User: The target is the ApaG domain from Martelella.

Target sequence: MLFCARTRDIEVKVEPLFQTDLSRPQDNCYVWSCSVEVINHGDRRICIVARHWHAADEFGLVRDFGDSATVIGQPVLDPGQHFQYRSAGPLKTPSGVMFGHCLMQMEDGELLEIALPGCSLDSPYAGHRMN

Starting antibody Fv: VH: DVQLQESGPSLVKPSQTLSLTCSVTGDSDTDDVWSWIRKFPGNRLEYMGFVFSSGIAVYNPSLKSRISITRDTSKNQYYLDLNSVTTEDTATYYCANHNGTYWGQGTLVTVSA VL: DIVLTQSPATLSVTPGNSVSLSCRASQSIDNLLHWYQQKSHESPRLLIKYASNLASGIPSRFSGSGSGTDFTLSINSVETEDFGMYFCQQKRFPPYTFGGGTKLEIK

Backbone model:
Amino acid sequence: MLFCARTRDIEVKVEPLFQTDLSRPQDNCYVWSCSVEVINHGDRRICIVARHWHAADEFGLVRDFGDSATVIGQPVLDPGQHFQYRSAGPLKTPSGVMFGHCLMQMEDGELLEIALPGCSLDSPYAGHRMN
Amino acid sequence: DVQLQESGPSLVKPSQTLSLTCSVTGDSDTDDVWSWIRKFPGNRLEYMGFVFSSGIAVYNPSLKSRISITRDTSKNQYYLDLNSVTTEDTATYYCANHNGTYWGQGTLVTVSA
Amino acid sequence: DIVLTQSPATLSVTPGNSVSLSCRASQSIDNLLHWYQQKSHESPRLLIKYASNLASGIPSRFSGSGSGTDFTLSINSVETEDFGMYFCQQKRFPPYTFGGGTKLEIK
Repeated sequence: MLFCARTRDIEVKVEPLFQTDLSRPQDNCYVWSCSVEVINHGDRRICIVARHWHAADEFGLVRDFGDSATVIGQPVLDPGQHFQYRSAGPLKTPSGVMFGHCLMQMEDGELLEIALPGCSLDSPYAGHRMN
Repeated sequence: DVQLQESGPSLVKPSQTLSLTCSVTGDSDTDDVWSWIRKFPGNRLEYMGFVFSSGIAVYNPSLKSRISITRDTSKNQYYLDLNSVTTEDTATYYCANHNGTYWGQGTLVTVSA
Repeated sequence: DIVLTQSPATLSVTPGNSVSLSCRASQSIDNLLHWYQQKSHESPRLLIKYASNLASGIPSRFSGSGSGTDFTLSINSVETEDFGMYFCQQKRFPPYTFGGGTKLEIK
């Protein structure tokens, strides 16, 4: 499922994919891989300097998702350019919510927080029904 | 120009549900995340939770069993419901965008028998 | 939850003098520390984002510094309009907690 959000002229798209082969439900480990695309629709150059991603489990406990920190390579996006990357991390419950932001820096040094869309993480194990 | 305004009752009895509305006007229709914060007597601020444009919400765990934050996209309104209130829920309630650049005026809600 | 400890609780100053306000986090929050001002009967106003980045429309006499756990808000040459409450907020780990505040008052 594709989730989208926009802040000013910057668009963020996230596609979470459940990783059946990496997950261990018997150990309360439900692994997700997220494909992220950041698109610069604006008329100014931006630089992605950090990301801070979180996941909330079914009990409301929030943890970092993947490697929250400085974005490797710190990609620069000219007008019309886009950048894609992938992040992965576990949940301790069959379902949860992913959220967070990317930190962007404009040419003049201004820092801008670009919110990720809130993403529902509903694994195949998120149900109580048989069949 | 973005303007936020909280509305709702100023007095609520213990055990009832506190319900507030945040009305947003202006060109912030592209902001995707909206928050509720409250200020207790004695100047203590508490971040209550936030809601995405999709309707997905994230709550402060201390409030999780009692809180609901929702939205109506057709009215550009955001709602706070806090169940089973006590006198300890007496506070000034604010709505704000996630970045904290726009805040409502705040509304004082007193919980008293 | 991350606890933010602000000190002093009250700071009295004569206009024209400079002051520094402290915020300490119970664990590292990198640079994700914001400063707000709140005057009587007003809503909070964002002053500093990401520890040191001045928010739009805020006078240059305000500045912020620090990273990790120790943060400082500085006001150079305090003006009468600066009196009020000052709060720090962390946005590294939900819930996004606030400090207890520092009251800046006229001496």

Advisor: All structures and binding effects discussed here are computed predictions, not measurements.

User: The first design has N to I at position L:31 and N to Q at position L:53, numbering each chain sequentially. L:N31 has no steady contact, while L:N53 packs on target L111. What happens?

Advisor: The pair is expected to enhance affinity and becomes the template. L:I31 grazes L103 and L111 (residues without an H: or L: prefix are the target's). L:Q53 packs on E110 and L111 and hydrogen-bonds to the G109 and L111 backbone, probably thanks to its longer reach. L:F93 gains contact with V62 and R63, though L:K91 loses its salt bridge to E113.

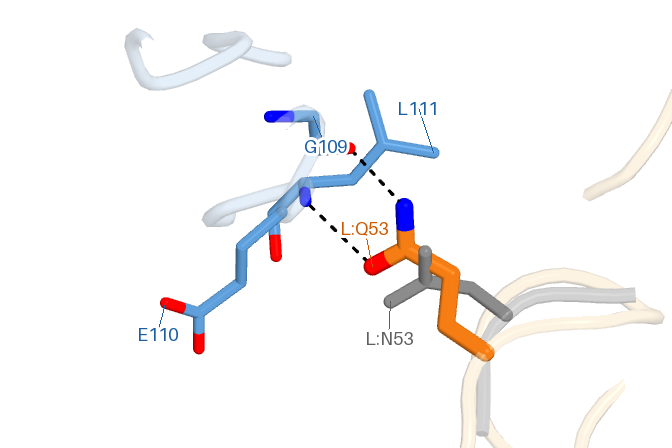
N to Q at position L:53 beside G109, E110 and L111, with the old side chain gray, the new one orange and target residues blue. Dashes in these pictures mark polar contacts in a single prediction; the text goes by what most predictions agree on, which may be fewer bonds.

User: What about S to D at position H:54 with F to L at position L:93? The serine brushes G118, and the phenylalanine rests on H54, V62, R63 and D64.

Advisor: Predicted affinity hardly moves, so the template stays. H:D54 skims F3 and G118, and L:L93 only grazes H54, V62 and D64. New packing of H:I56 on S120 and H:P61 on L61 may compensate.

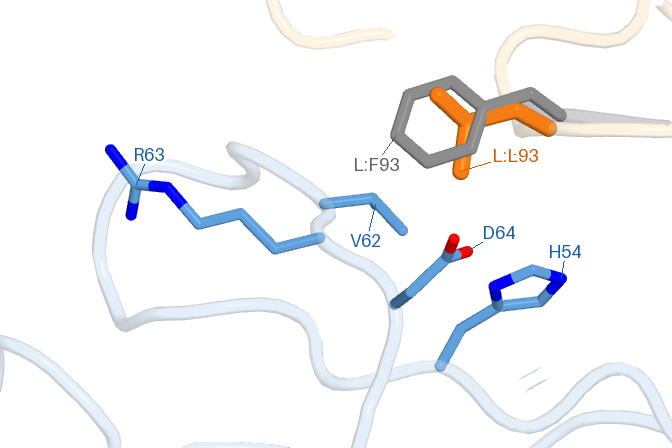
F to L at position L:93, with H54, V62, R63 and D64.

User: Next is F to I at position H:52 with Q to Y at position L:53. H:F52 covers F99, P117 and G118, and L:Q53 bonds to the G109 and L111 backbone.

Advisor: Affinity is expected to fall sharply. H:I52 merely brushes G118, perhaps being too short to reach F99. L:Y53 packs on L111 without the hydrogen bonds, and the salt bridge from L:K49 to E110 disappears. Either mutation could be responsible.

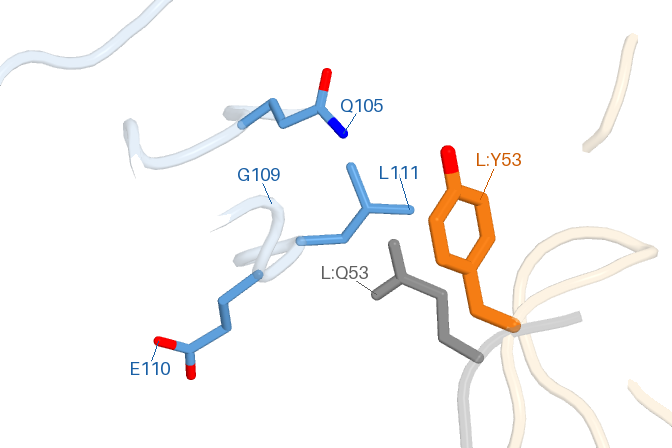
Q to Y at position L:53, with Q105, G109, E110 and L111.

User: And V to I at position H:33 with F to M at position H:52? H:V33 grazes A115, while H:F52 lies on F99, P117 and G118.

Advisor: This is expected to enhance affinity and becomes the template. H:I33 still grazes A115, and H:M52 keeps F99 and G118. Flexible methionine may fit where branched isoleucine cannot, but the contacts don't explain the gain.

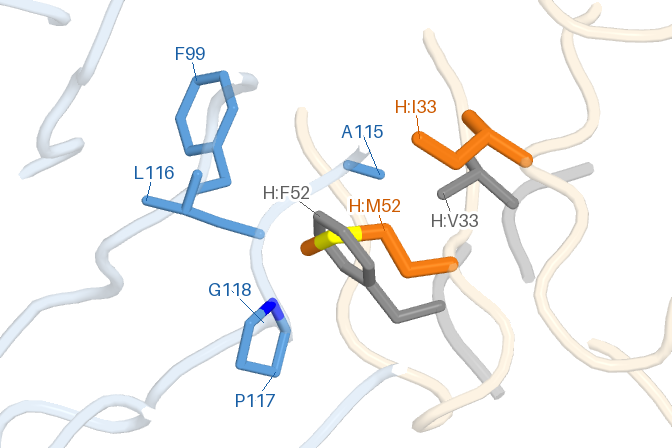
F to M at position H:52 and V to I at position H:33, with F99 and A115 through G118.

User: How about S to K at position H:54 and I to F at position L:31? The serine lightly touches G118, the isoleucine L103 and L111.

Advisor: The expected result is reduced affinity. H:K54 finds no steady partner, and L:F31 packs on L103 but leaves L111. The ring may suit that leucine patch less well, though the lysine could also contribute.

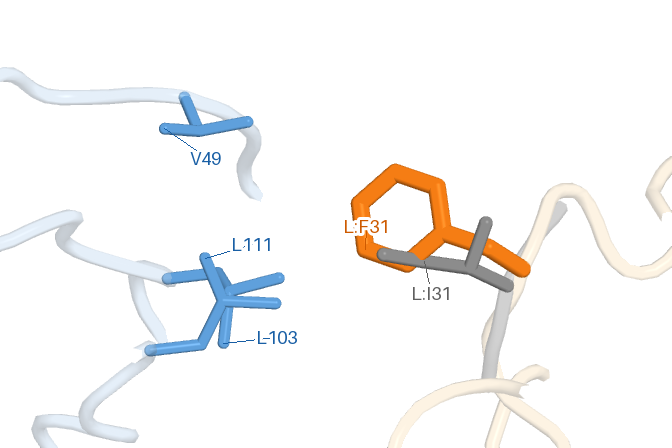
I to F at position L:31, with V49, L103 and L111.

User: Take Y to G at position L:50 with P to A at position L:94. L:Y50 packs on L103 and L111 and hydrogen-bonds to E113; L:P94 sits against H54, V62 and F99.

Advisor: Together they are expected to reduce affinity greatly. No reliable pose emerges, so new contacts are unknown. Trimming both side chains plausibly strips hydrophobic cover from separate patches.

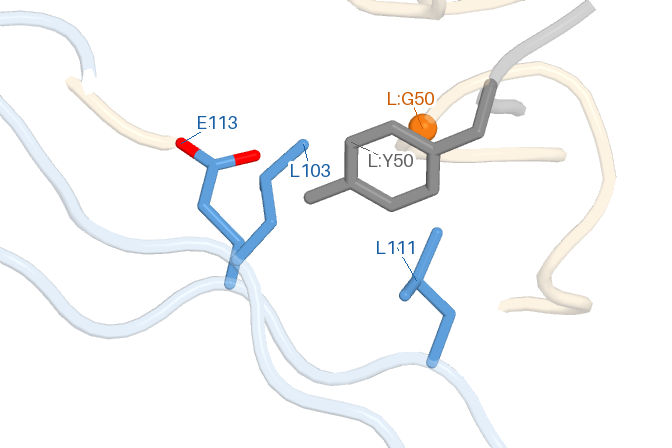
Y to G at position L:50, with L103, L111 and E113.

User: What of Y to D at position L:50 with Y to R at position L:96? L:Y50 meets L103, L111 and E113, while L:Y96 grazes F99.

Advisor: Expected affinity drops steeply, and the binding pose is again uncertain. Aspartate would put negative charge near the leucines and acidic E113, and arginine would put charge near F99. Either might be costly.

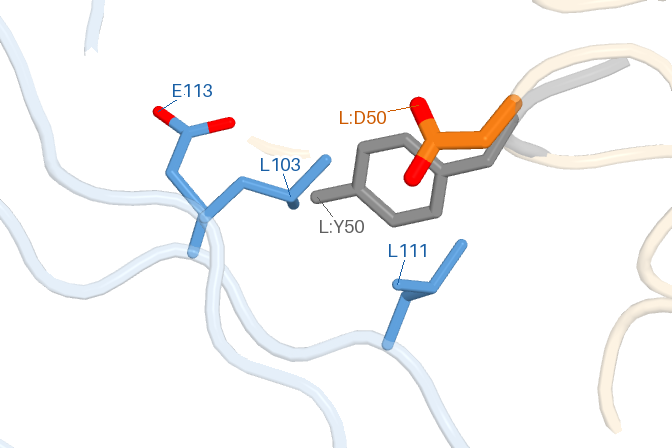
Y to D at position L:50, laid onto the template's pose, with L103, L111 and E113.

User: Consider R to K at position L:92 and P to F at position L:94. L:R92 packs on H52, makes a backbone hydrogen bond with H54 and forms a salt bridge with D64. L:P94 contacts H54, V62 and F99.

Advisor: A large loss of affinity is expected. L:K92 only skims H54, D64 and S68, while L:F94 keeps V62 and F99 but loses H54. Arginine's broad charged tip and proline's rigidity may both help seat this loop.

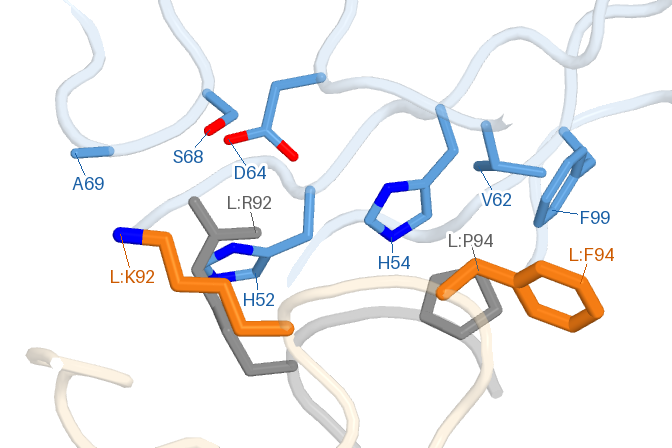
R to K at position L:92 and P to F at position L:94, with H52, H54, V62, D64 and F99 among the target residues.

User: Now D to E at position L:30 with Q to K at position L:53? L:D30 hydrogen-bonds to H52, and L:Q53 to the G109 and L111 backbone.

Advisor: Affinity is expected to stay about level, leaving the template unchanged. L:E30 keeps its bond and adds packing on H52. L:K53 retains only packing on L111, a loss perhaps offset by L:E30 and a new bond from H:H98 to H101.

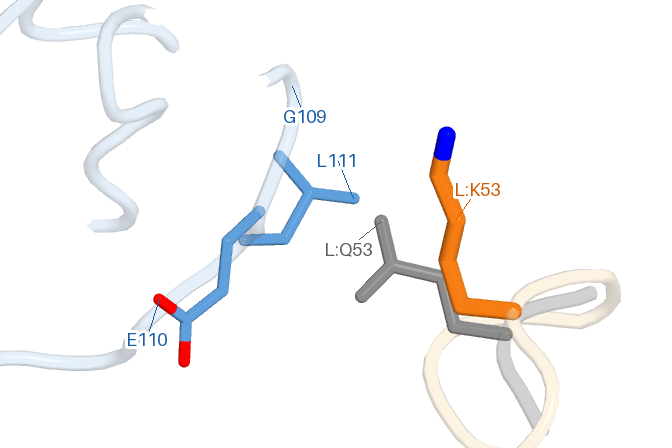
Q to K at position L:53, with G109, E110 and L111.

User: What follows from Y to L at position L:50 and R to Y at position L:92? L:Y50 engages L103, L111 and E113; L:R92 engages H52, H54 and D64.

Advisor: This design is expected to reduce affinity substantially. L:L50 keeps both leucines but loses E113. L:Y92 keeps H52 and H54 but, being uncharged, cannot form the D64 salt bridge. Losing contact with these acidic residues may explain the drop.

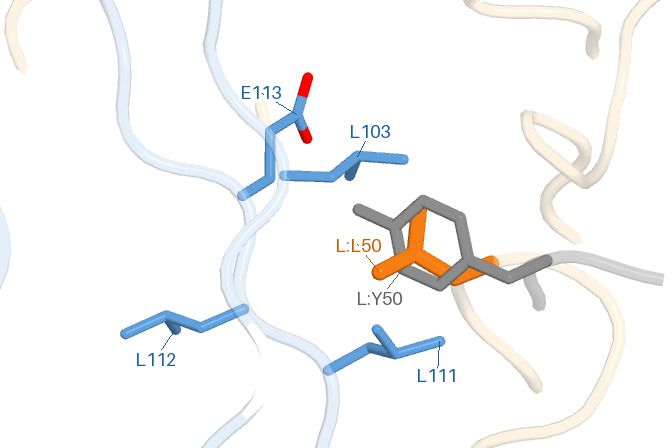
Y to L at position L:50, with L103, L111, L112 and E113.

User: And V to I at position H:58 with Y to F at position L:50? H:V58 packs on F99, and L:Y50 lies on L103 and L111 while bonding to E113.

Advisor: These mutations are expected to enhance affinity, giving a new template. H:I58 stays on F99, possibly filling the space better. L:F50 packs on L103, L111 and E113, which suggests that the ring matters more than the hydroxyl. Neither mutation can take sole credit.

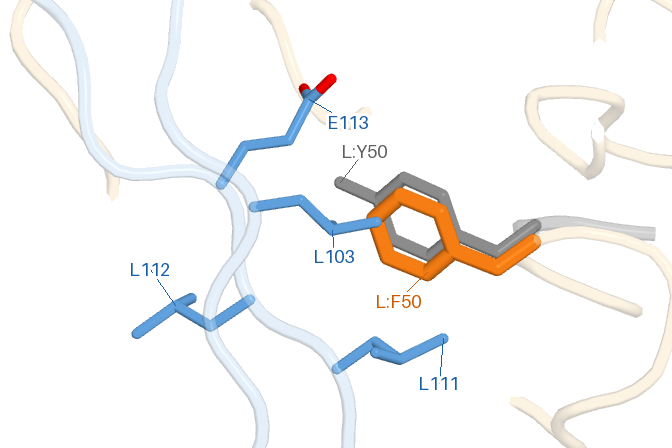
Y to F at position L:50, with L103, L111, L112 and E113.

User: How do D to N at position H:29 and S to T at position H:54 fare? H:D29 brushes T7 and R8, and H:S54 now packs on G118.

Advisor: Little change in affinity is expected, and the template stands. H:N29 packs on R8 and H:T54 adds a hydrogen bond to the G118 backbone, but H:H98 loses its bond to E113. These shifts may cancel.

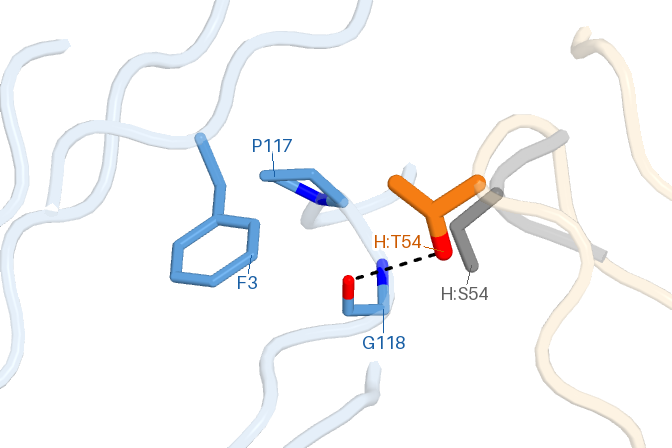
S to T at position H:54, with F3, P117 and G118.

User: What about K to L at position L:91 and F to L at position L:93? L:K91 has no steady contact, while L:F93 spans H54, V62, R63 and D64.

Advisor: Predicted affinity is much the same, so neither is kept. L:L91 also lacks a partner, L:L93 packs only on H54, and L:D30 bonds to H52. As before, the ring at L:93 seems dispensable.

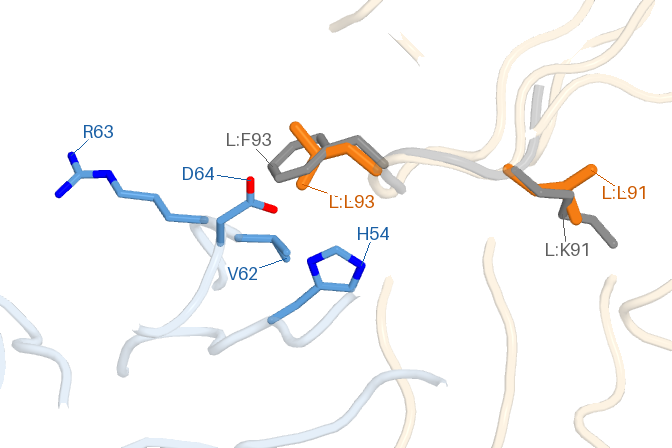
F to L at position L:93 and K to L at position L:91, with H54, V62, R63 and D64.

User: Next, D to L at position L:30 with Q to K at position L:53. L:D30 grazes H52 in this template, and L:Q53 still bonds to the G109 and L111 backbone.

Advisor: That is expected to reduce affinity. L:L30 skims H52 and A69, and L:K53 packs only on L111. L:K49 loses its E110 salt bridge, and L:R92 its packing on H52. Lysine was tolerated alongside L:E30, so losing the acidic group may matter, although the template differed then.

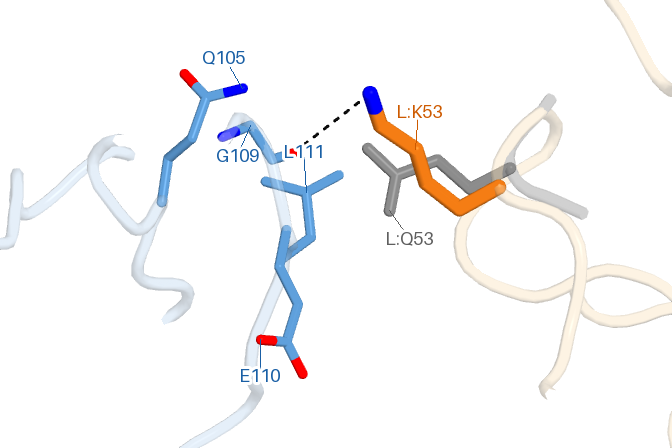
Q to K at position L:53, with Q105, G109, E110 and L111.

User: And T to I at position H:30 with S to R at position H:54? The threonine brushes T7, and the serine rests on G118.

Advisor: Affinity is expected to be essentially unchanged, so the template remains. H:I30 makes no steady contact, H:R54 skims F3 and G118, and L:F50 loses its packing on E113. Both mutated positions probably lie at the tolerant rim.

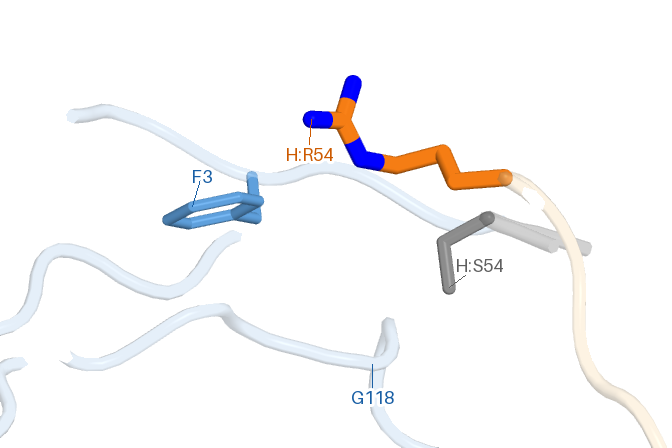
S to R at position H:54, with F3 and G118.

User: Which design is best overall, and what does this target want?

Advisor: The best is the template carrying H:I33, H:M52, H:I58, L:I31, L:F50 and L:Q53. It is expected to enhance affinity greatly over the start, with a confidently predicted interface.

Final sequence: VH: DVQLQESGPSLVKPSQTLSLTCSVTGDSDTDDIWSWIRKFPGNRLEYMGFVMSSGIAIYNPSLKSRISITRDTSKNQYYLDLNSVTTEDTATYYCANHNGTYWGQGTLVTVSA VL: DIVLTQSPATLSVTPGNSVSLSCRASQSIDILLHWYQQKSHESPRLLIKFASQLASGIPSRFSGSGSGTDFTLSINSVETEDFGMYFCQQKRFPPYTFGGGTKLEIK

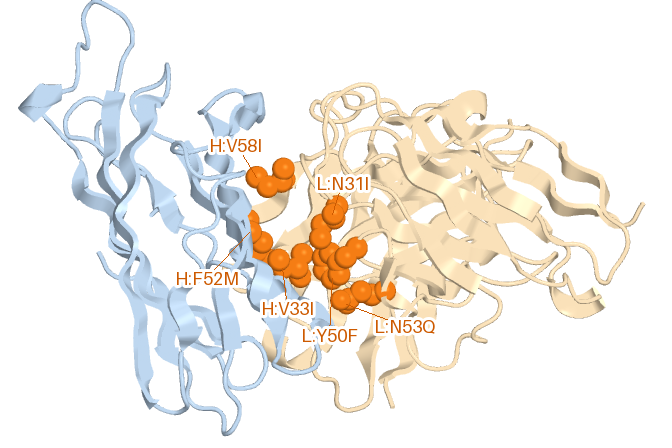
The final complex, with the target pale blue, the binder pale orange and side chains that differ from the start as orange spheres.

The predictions favor hydrophobic cover on F99 from H:F50, H:M52, H:I58 and L:P94, with H:I56 on neighboring V97. Over L103 and L111 they favor an aromatic ring at L:50, beside a glutamine at L:53 that reaches the target backbone. Arginine at L:92 pairs with D64, L:K49 with E110, and H:H98 bonds to H101 and E113. H:54 and L:93 appear more forgiving.

They disfavor non-aromatic residues at L:50, replacing L:R92 or L:P94, isoleucine at H:52, tyrosine at L:53 and leucine at L:30. Because every mutation came with a partner, these preferences remain inferences.